Biochemist: The target is acyl carrier protein from Lactobacillaceae: MERQEILNKVIELVADHFELDPAKVTGELNFLTDIDADSIDFVELVLEMEDEFGAEISDEDAEKLITINDTVDYIAARV

The starting antibody Fv, numbered sequentially along each chain, is: VH: QVQLVQSGAEVKKPGASVKVSCKASGYTFTFYWMHWVRQAPGQGLEWMGYIDPEKGKTKYNEKFKGKATMTSDTSASTAYMELSSLRSDDTAVYYCARWSQGLGYFDYWGQGTTVTVSS VL: DIVMTQSPSTLSASVGDRVTITCKASQSVGNKLAWYQQKPGKAPKLLISDASKLQSGVPSRFSGSGSGTEFTLTISSLQPDDFATYFCQQSESDSLTFGQGTKLEIK

Modelled complex:
Amino acid sequence: MERQEILNKVIELVADHFELDPAKVTGELNFLTDIDADSIDFVELVLEMEDEFGAEISDEDAEKLITINDTVDYIAARV
Amino acid sequence: QVQLVQSGAEVKKPGASVKVSCKASGYTFTFYWMHWVRQAPGQGLEWMGYIDPEKGKTKYNEKFKGKATMTSDTSASTAYMELSSLRSDDTAVYYCARWSQGLGYFDYWGQGTTVTVSS
Amino acid sequence: DIVMTQSPSTLSASVGDRVTITCKASQSVGNKLAWYQQKPGKAPKLLISDASKLQSGVPSRFSGSGSGTEFTLTISSLQPDDFATYFCQQSESDSLTFGQGTKLEIK
Repeated sequence: MERQEILNKVIELVADHFELDPAKVTGELNFLTDIDADSIDFVELVLEMEDEFGAEISDEDAEKLITINDTVDYIAARV
Repeated sequence: QVQLVQSGAEVKKPGASVKVSCKASGYTFTFYWMHWVRQAPGQGLEWMGYIDPEKGKTKYNEKFKGKATMTSDTSASTAYMELSSLRSDDTAVYYCARWSQGLGYFDYWGQGTTVTVSS
Repeated sequence: DIVMTQSPSTLSASVGDRVTITCKASQSVGNKLAWYQQKPGKAPKLLISDASKLQSGVPSRFSGSGSGTEFTLTISSLQPDDFATYFCQQSESDSLTFGQGTKLEIK
């Protein structure tokens, strides 16, 4: 799976989850500074990504995913 | 290999409709938006709109609302654009182009479909 | 809509020349600008993204610069393969627009 395919899909999942305009979202979106999300929101997003890509993302690893690019790089290395 | 293969050239009379197809291969069709871009003879590129094949969501350039209808068939990995009530100034080459979400450019283009509208 | 204006509309040059094509936006597009090359009868080909990022397989004689409202595509030493039409495209707005094109012709 090309990195661009993963990026496209992660952008859609994040935009849907946080009600963002997917046309405005880039890989540089920072989960800590650019959106106001609680821990339940992040768990739900991580579960959606695991389901979509058939990947497992530990709680420890999820805490290290600061941007969409970080998330895409994590998934790309494991699929 | 990523490929976008469009349907063949069409010659139409004013008032008719035409449906152009764009068959995608070599990637996950529902992960990319498909855009349509036209180029009138001797002129530049003009963005027409897009479809998100996963959700069926569309966005049109205001100029083409009511003229163009964009659809897709995910089981066939094919995007479609229908032009209605054709006029001579709809004569152009029509391209499908794959959108790189988050990066803001078209990475792959179809070969183009020439639509000629003449009385 | 964000109007993209290219200059010049037509440019005559010789192999080996350095050429510059300018693209001007009616409002800021940040770095959300791409450059395409189009040869007669062919679809456009992406050359440069994010104003200055050269795409894989594109010769290093191509370069892009600028931000905000004014952008430049430069070819440092023209080759025969470079005679084509060039378009800029902004993606700051989700209503995408292209420049009108610059035709680069052999002198």

Structural biologist: All the structures and binding effects discussed here are computed predictions, not measurements.

Biochemist: Heavy S100, in CDR-H3, rests against target Q4. Will S100G let the binder engage the target more strongly?

Structural biologist: No, far less strongly in the prediction, so the starting design remains our template. No reliable bound arrangement emerges. Glycine removes the side chain that meets the target's helix, and it may also make the loop too flexible.

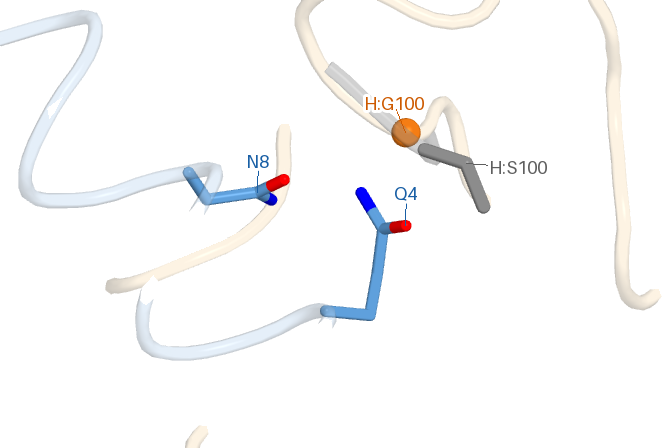
Heavy S100G beside target Q4 and N8, with the old side chain gray, the new residue orange and target residues blue. Here and below, any dashes link polar atoms that lie close in one sampled model; the discussion ignores those that don't recur across predictions.

Biochemist: Heavy K55, in CDR-H2, forms salt bridges with target E12 and D16. Is K55S deleterious to binding?

Structural biologist: Yes, it is predicted to be severely deleterious, and the binder's placement becomes uncertain. Short, uncharged serine presumably cannot replace a lysine that reaches this acidic patch and offsets its charge.

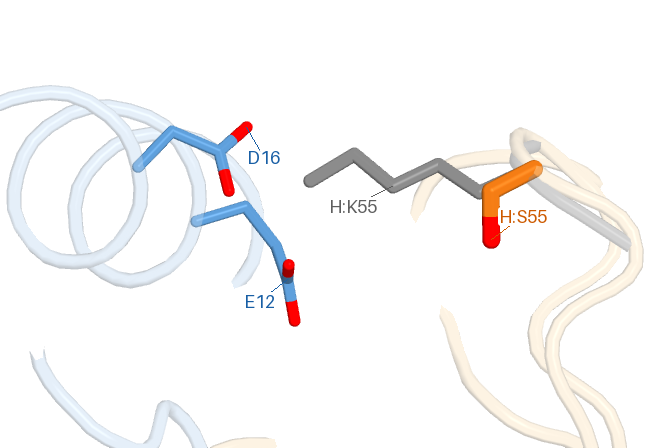
Heavy K55S laid onto the template's pose, with target E12 and D16.

Biochemist: Heavy W33, in CDR-H1, hydrogen-bonds to target E12 and lies against E12, P22 and A23. Tighter or looser binding after W33A?

Structural biologist: Much looser, as modelled, with no trustworthy complex to inspect. Alanine gives up both the broad indole surface and its hydrogen-bond donor, and either loss could matter.

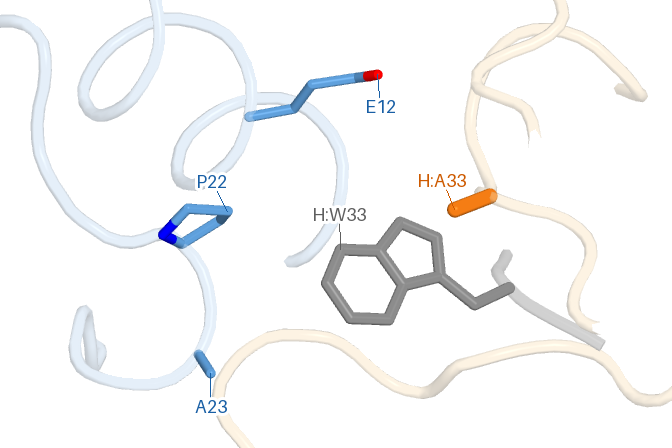
Heavy W33A with target E12, P22 and A23.

Biochemist: Heavy W33Y puts a different aromatic ring at that same site. Relative to the template, would it be expected to raise or lower binding?

Structural biologist: Lower it, most likely, and by a lot. The docking is again unresolved. Since alanine and tyrosine both fall short, the site seems to need tryptophan's particular shape, which covers target P22 and A23 while offering a donor to E12.

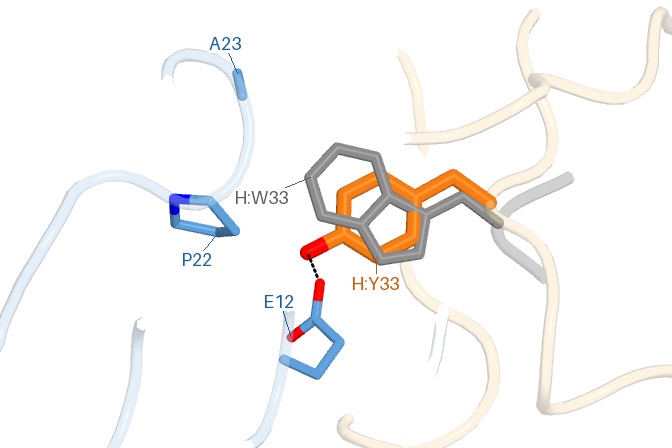
Heavy W33Y with target E12, P22 and A23.

Biochemist: Heavy Y27, in CDR-H1, only grazes target E5. After Y27N, does binding go down?

Structural biologist: Yes, predicted binding drops sharply, and no clear pose remains. So faint a contact doesn't explain that. The ring may instead support the shape of CDR-H1 from within the antibody.

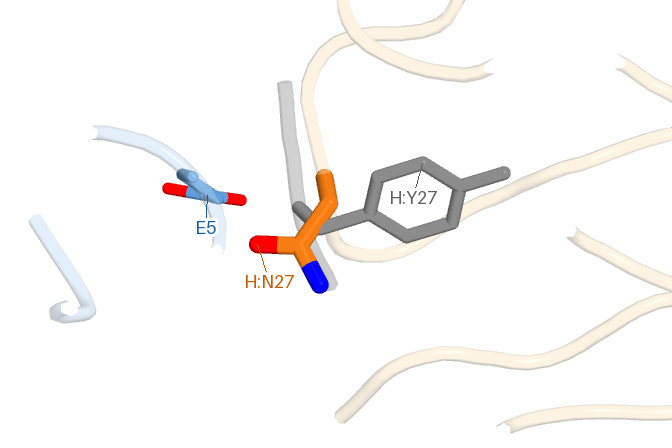
Heavy Y27N near target E5.

Biochemist: Heavy G102, in CDR-H3, brushes target I11, V25 and T26. Will G102W give stronger engagement?

Structural biologist: No, the computed engagement is far weaker, without a dependable binding geometry. There may be no room for tryptophan, or the loop may need a backbone turn that glycine makes easily.

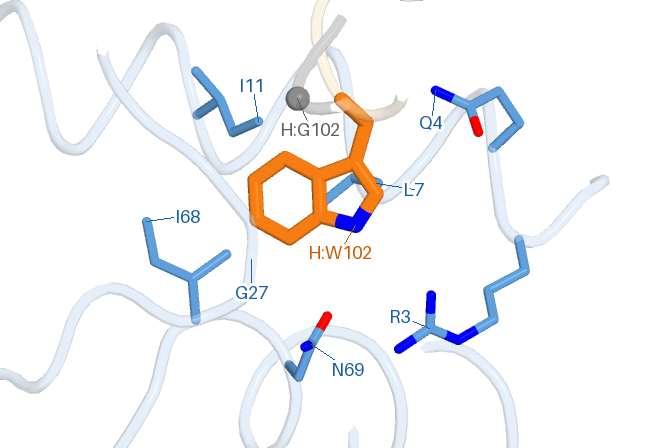
Heavy G102W laid onto the template's pose, among target residues including Q4, L7, I11, G27 and N69.

Biochemist: Light S95, in CDR-L3, has no persistent contact with the target. Is S95P deleterious?

Structural biologist: Yes, strongly so in the prediction, which no longer places the binder with any certainty. Direct contacts offer no explanation. Proline restricts the backbone and removes an amide hydrogen, so it might distort CDR-L3 and the heavy-chain loops beside it.

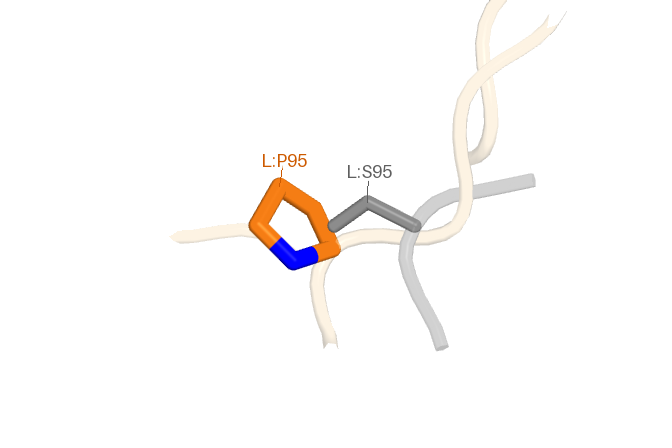
Light S95P, with no target residue near enough to draw.

Biochemist: Heavy L103, in CDR-H3, packs against target L7. Tighter or looser after L103V?

Structural biologist: Tighter, as predicted, and this candidate becomes the template. Valine gives up the packing on target L7 and only skims Q4, but heavy W99 gains a backbone hydrogen bond to target N8. The shorter, beta-branched side chain may let the loop settle better against the helix, outweighing the lost hydrophobic contact.

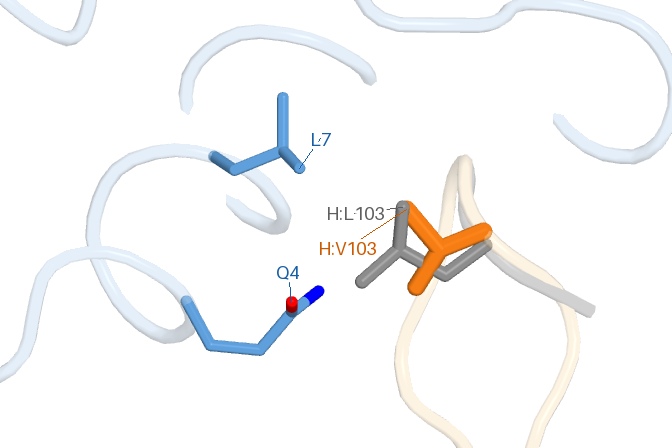
Heavy L103V with target Q4 and L7.

Biochemist: So heavy W99 now bonds to target N8 through its backbone. Against the new template, would W99H be expected to raise or lower binding?

Structural biologist: Lower it greatly, most likely, and the model finds no convincing complex. Histidine has the same backbone atoms, so I infer that the larger tryptophan ring helps hold CDR-H3 where that bond can form.

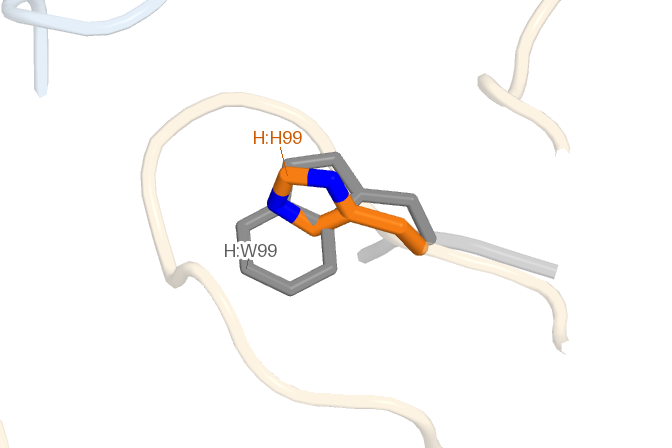
Heavy W99H, with no target residue within drawing distance.

Biochemist: Heavy Y32, in CDR-H1, lies across target Q4, E5 and N8 and hydrogen-bonds to the backbone of E5. Does binding fall after Y32L?

Structural biologist: Yes, it is predicted to fall steeply. Leucine still meets target E5 and N8 but loses Q4 and the hydrogen bond. Also gone are the salt bridge from heavy K55 to target E12 and the backbone bonds from heavy W99 to target N8 and heavy Q101 to target Q4. Heavy Q101 gains packing on target P22 and A23 and a bond to the A23 backbone, apparently too little compensation. The tyrosine probably helps seat the surrounding interface.

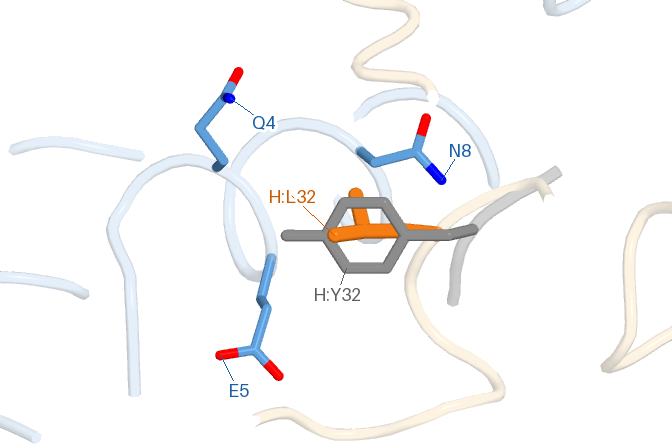
Heavy Y32L with target Q4, E5 and N8.

Biochemist: Back at heavy G102, with its faint contact to target I11, V25 and T26, will G102T make the binder engage more strongly?

Structural biologist: No, much less strongly, according to the model. The pose shifts, and the threonine backbone hydrogen-bonds to target N69 and the backbone of G27. Heavy T28 trades its bonds to target E5 for bonding to E2, while heavy F31 leaves target K9 and picks up E2 and Q4. The new bonds seem to come at the price of displacing CDR-H1.

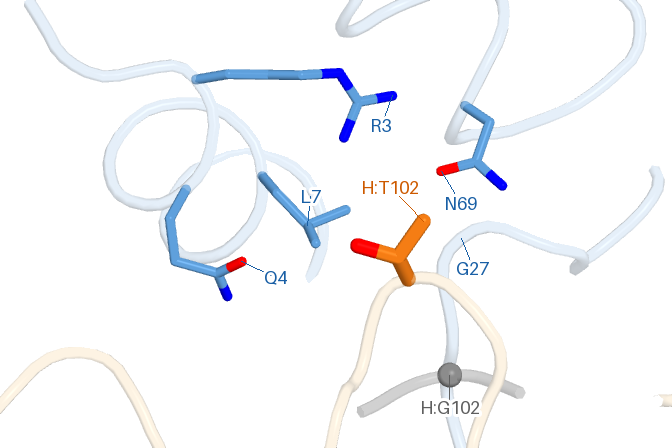
Heavy G102T, with the old binder laid onto the new pose, near target R3, Q4, L7, G27 and N69.

Biochemist: Is heavy G102N, replacing that same lightly touching glycine, deleterious?

Structural biologist: Yes, the predicted harm is large, and the bound position is ill-defined. Tryptophan, threonine and asparagine differ widely yet all fare poorly, which suggests that glycine's small size or backbone freedom is what counts.

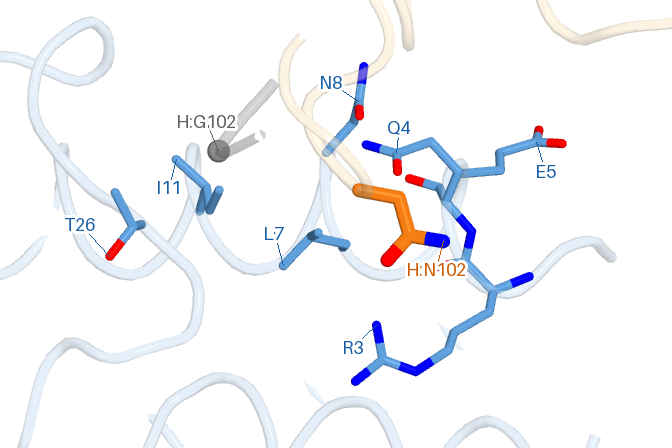
Heavy G102N laid onto the template's pose, near target residues including Q4, L7, N8, I11 and T26.

Biochemist: Heavy F31, in CDR-H1, sits against target E5 and K9, and its backbone hydrogen-bonds to N8. Tighter or looser after F31L?

Structural biologist: Far looser, by prediction. Leucine keeps those contacts, but heavy T28 and Y32 lose their hydrogen bonds to target E5. A flat aromatic ring here may set the loop against the helix so that its neighbours can bond.

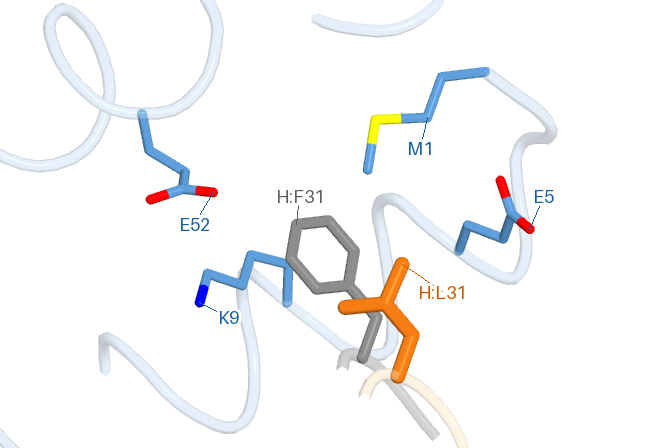
Heavy F31L with target M1, E5, K9 and E52.

Biochemist: Heavy S100 still contacts target Q4 in the template. Would S100V be expected to raise or lower binding?

Structural biologist: Lower it substantially, most likely, and the pose is too uncertain to read contacts from. With glycine also unfavourable, the position seems to need a small polar side chain. Valine adds bulk and removes the hydroxyl.

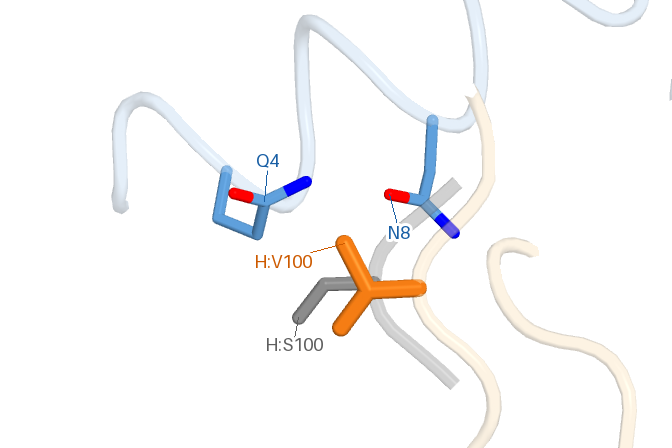
Heavy S100V with target Q4 and N8.

Biochemist: Heavy F31Y adds a hydroxyl to the ring lying on target E5 and K9. Does binding go down?

Structural biologist: No, predicted binding goes up instead, making this candidate the template. Tyrosine retains that packing and the backbone bond to target N8, while also contacting M1 and E52 and hydrogen-bonding to E52. Unlike leucine it preserves the ring, and the gain plausibly comes from its hydroxyl reaching a carboxylate on another helix.

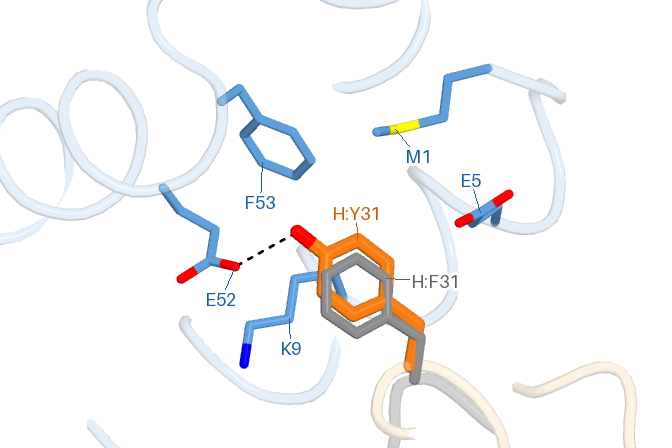
Heavy F31Y with target M1, E5, K9, E52 and F53.

Biochemist: Next door, heavy Y32 still covers target Q4, E5 and N8 and bonds to the E5 backbone. Will Y32V strengthen engagement?

Structural biologist: No, modelled engagement is weaker, so the template stands. Valine keeps only the packing on target E5 and N8. Heavy Y31 gains contact with target F53 but loses its backbone bond to N8. Like leucine, valine probably lacks the reach for Q4, and it has no hydroxyl to offer.

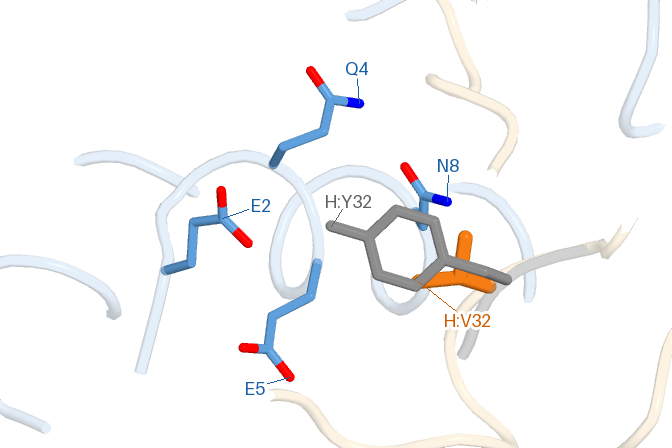
Heavy Y32V with target E2, Q4, E5 and N8.

Biochemist: Which candidate is best overall?

Structural biologist: Heavy F31Y+L103V, with the light chain unchanged. It is predicted to bind far better than the starting design, and its interface is modelled with confidence. Its sequence is: VH: QVQLVQSGAEVKKPGASVKVSCKASGYTFTYYWMHWVRQAPGQGLEWMGYIDPEKGKTKYNEKFKGKATMTSDTSASTAYMELSSLRSDDTAVYYCARWSQGVGYFDYWGQGTTVTVSS VL: DIVMTQSPSTLSASVGDRVTITCKASQSVGNKLAWYQQKPGKAPKLLISDASKLQSGVPSRFSGSGSGTEFTLTISSLQPDDFATYFCQQSESDSLTFGQGTKLEIK

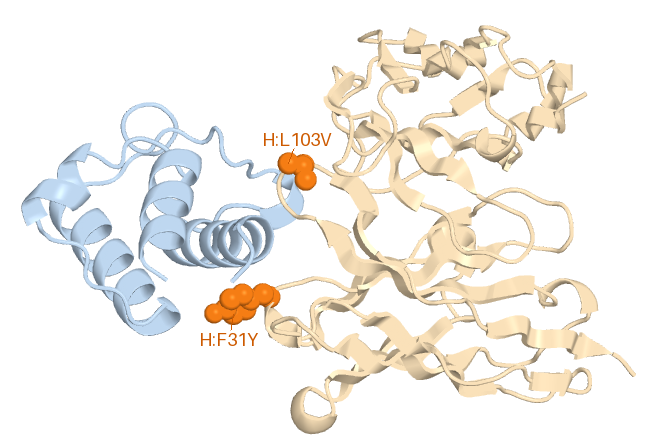
The whole final complex, with the target pale blue, the binder pale orange and the side chains of heavy F31Y+L103V as orange spheres.

Biochemist: What does this target want from a binder?

Structural biologist: The predictions favour an interface carried by the heavy chain along the target helix from Q4 to D16. CDR-H1 supplies aromatic rings that also donate hydrogen bonds: heavy Y31 to target E52, heavy Y32 to the target E5 backbone, and heavy W33 to target E12. Heavy T28 adds polar contact with target E5.

Complementary charges surround these. Heavy K55 pairs with target E12 and D16, heavy E54 with target K9, heavy R98 with target E2, and light D94 with target K24, though of these only heavy K55 is probed by a substitution.

In CDR-H3, backbone placement appears central, since heavy W99 and Q101 both bond to target N8 that way. The favoured heavy-chain residues are tryptophan at 99, serine at 100, glycine at 102 and valine over leucine at 103.

The predictions argue against shrinking the aromatics, even the scarcely contacting heavy Y27, and against removing the charge at heavy 55, adding a side chain at heavy 102 or putting proline at light 95. They favour new contacts that leave the existing hydrogen bonds to target E5 and N8 intact.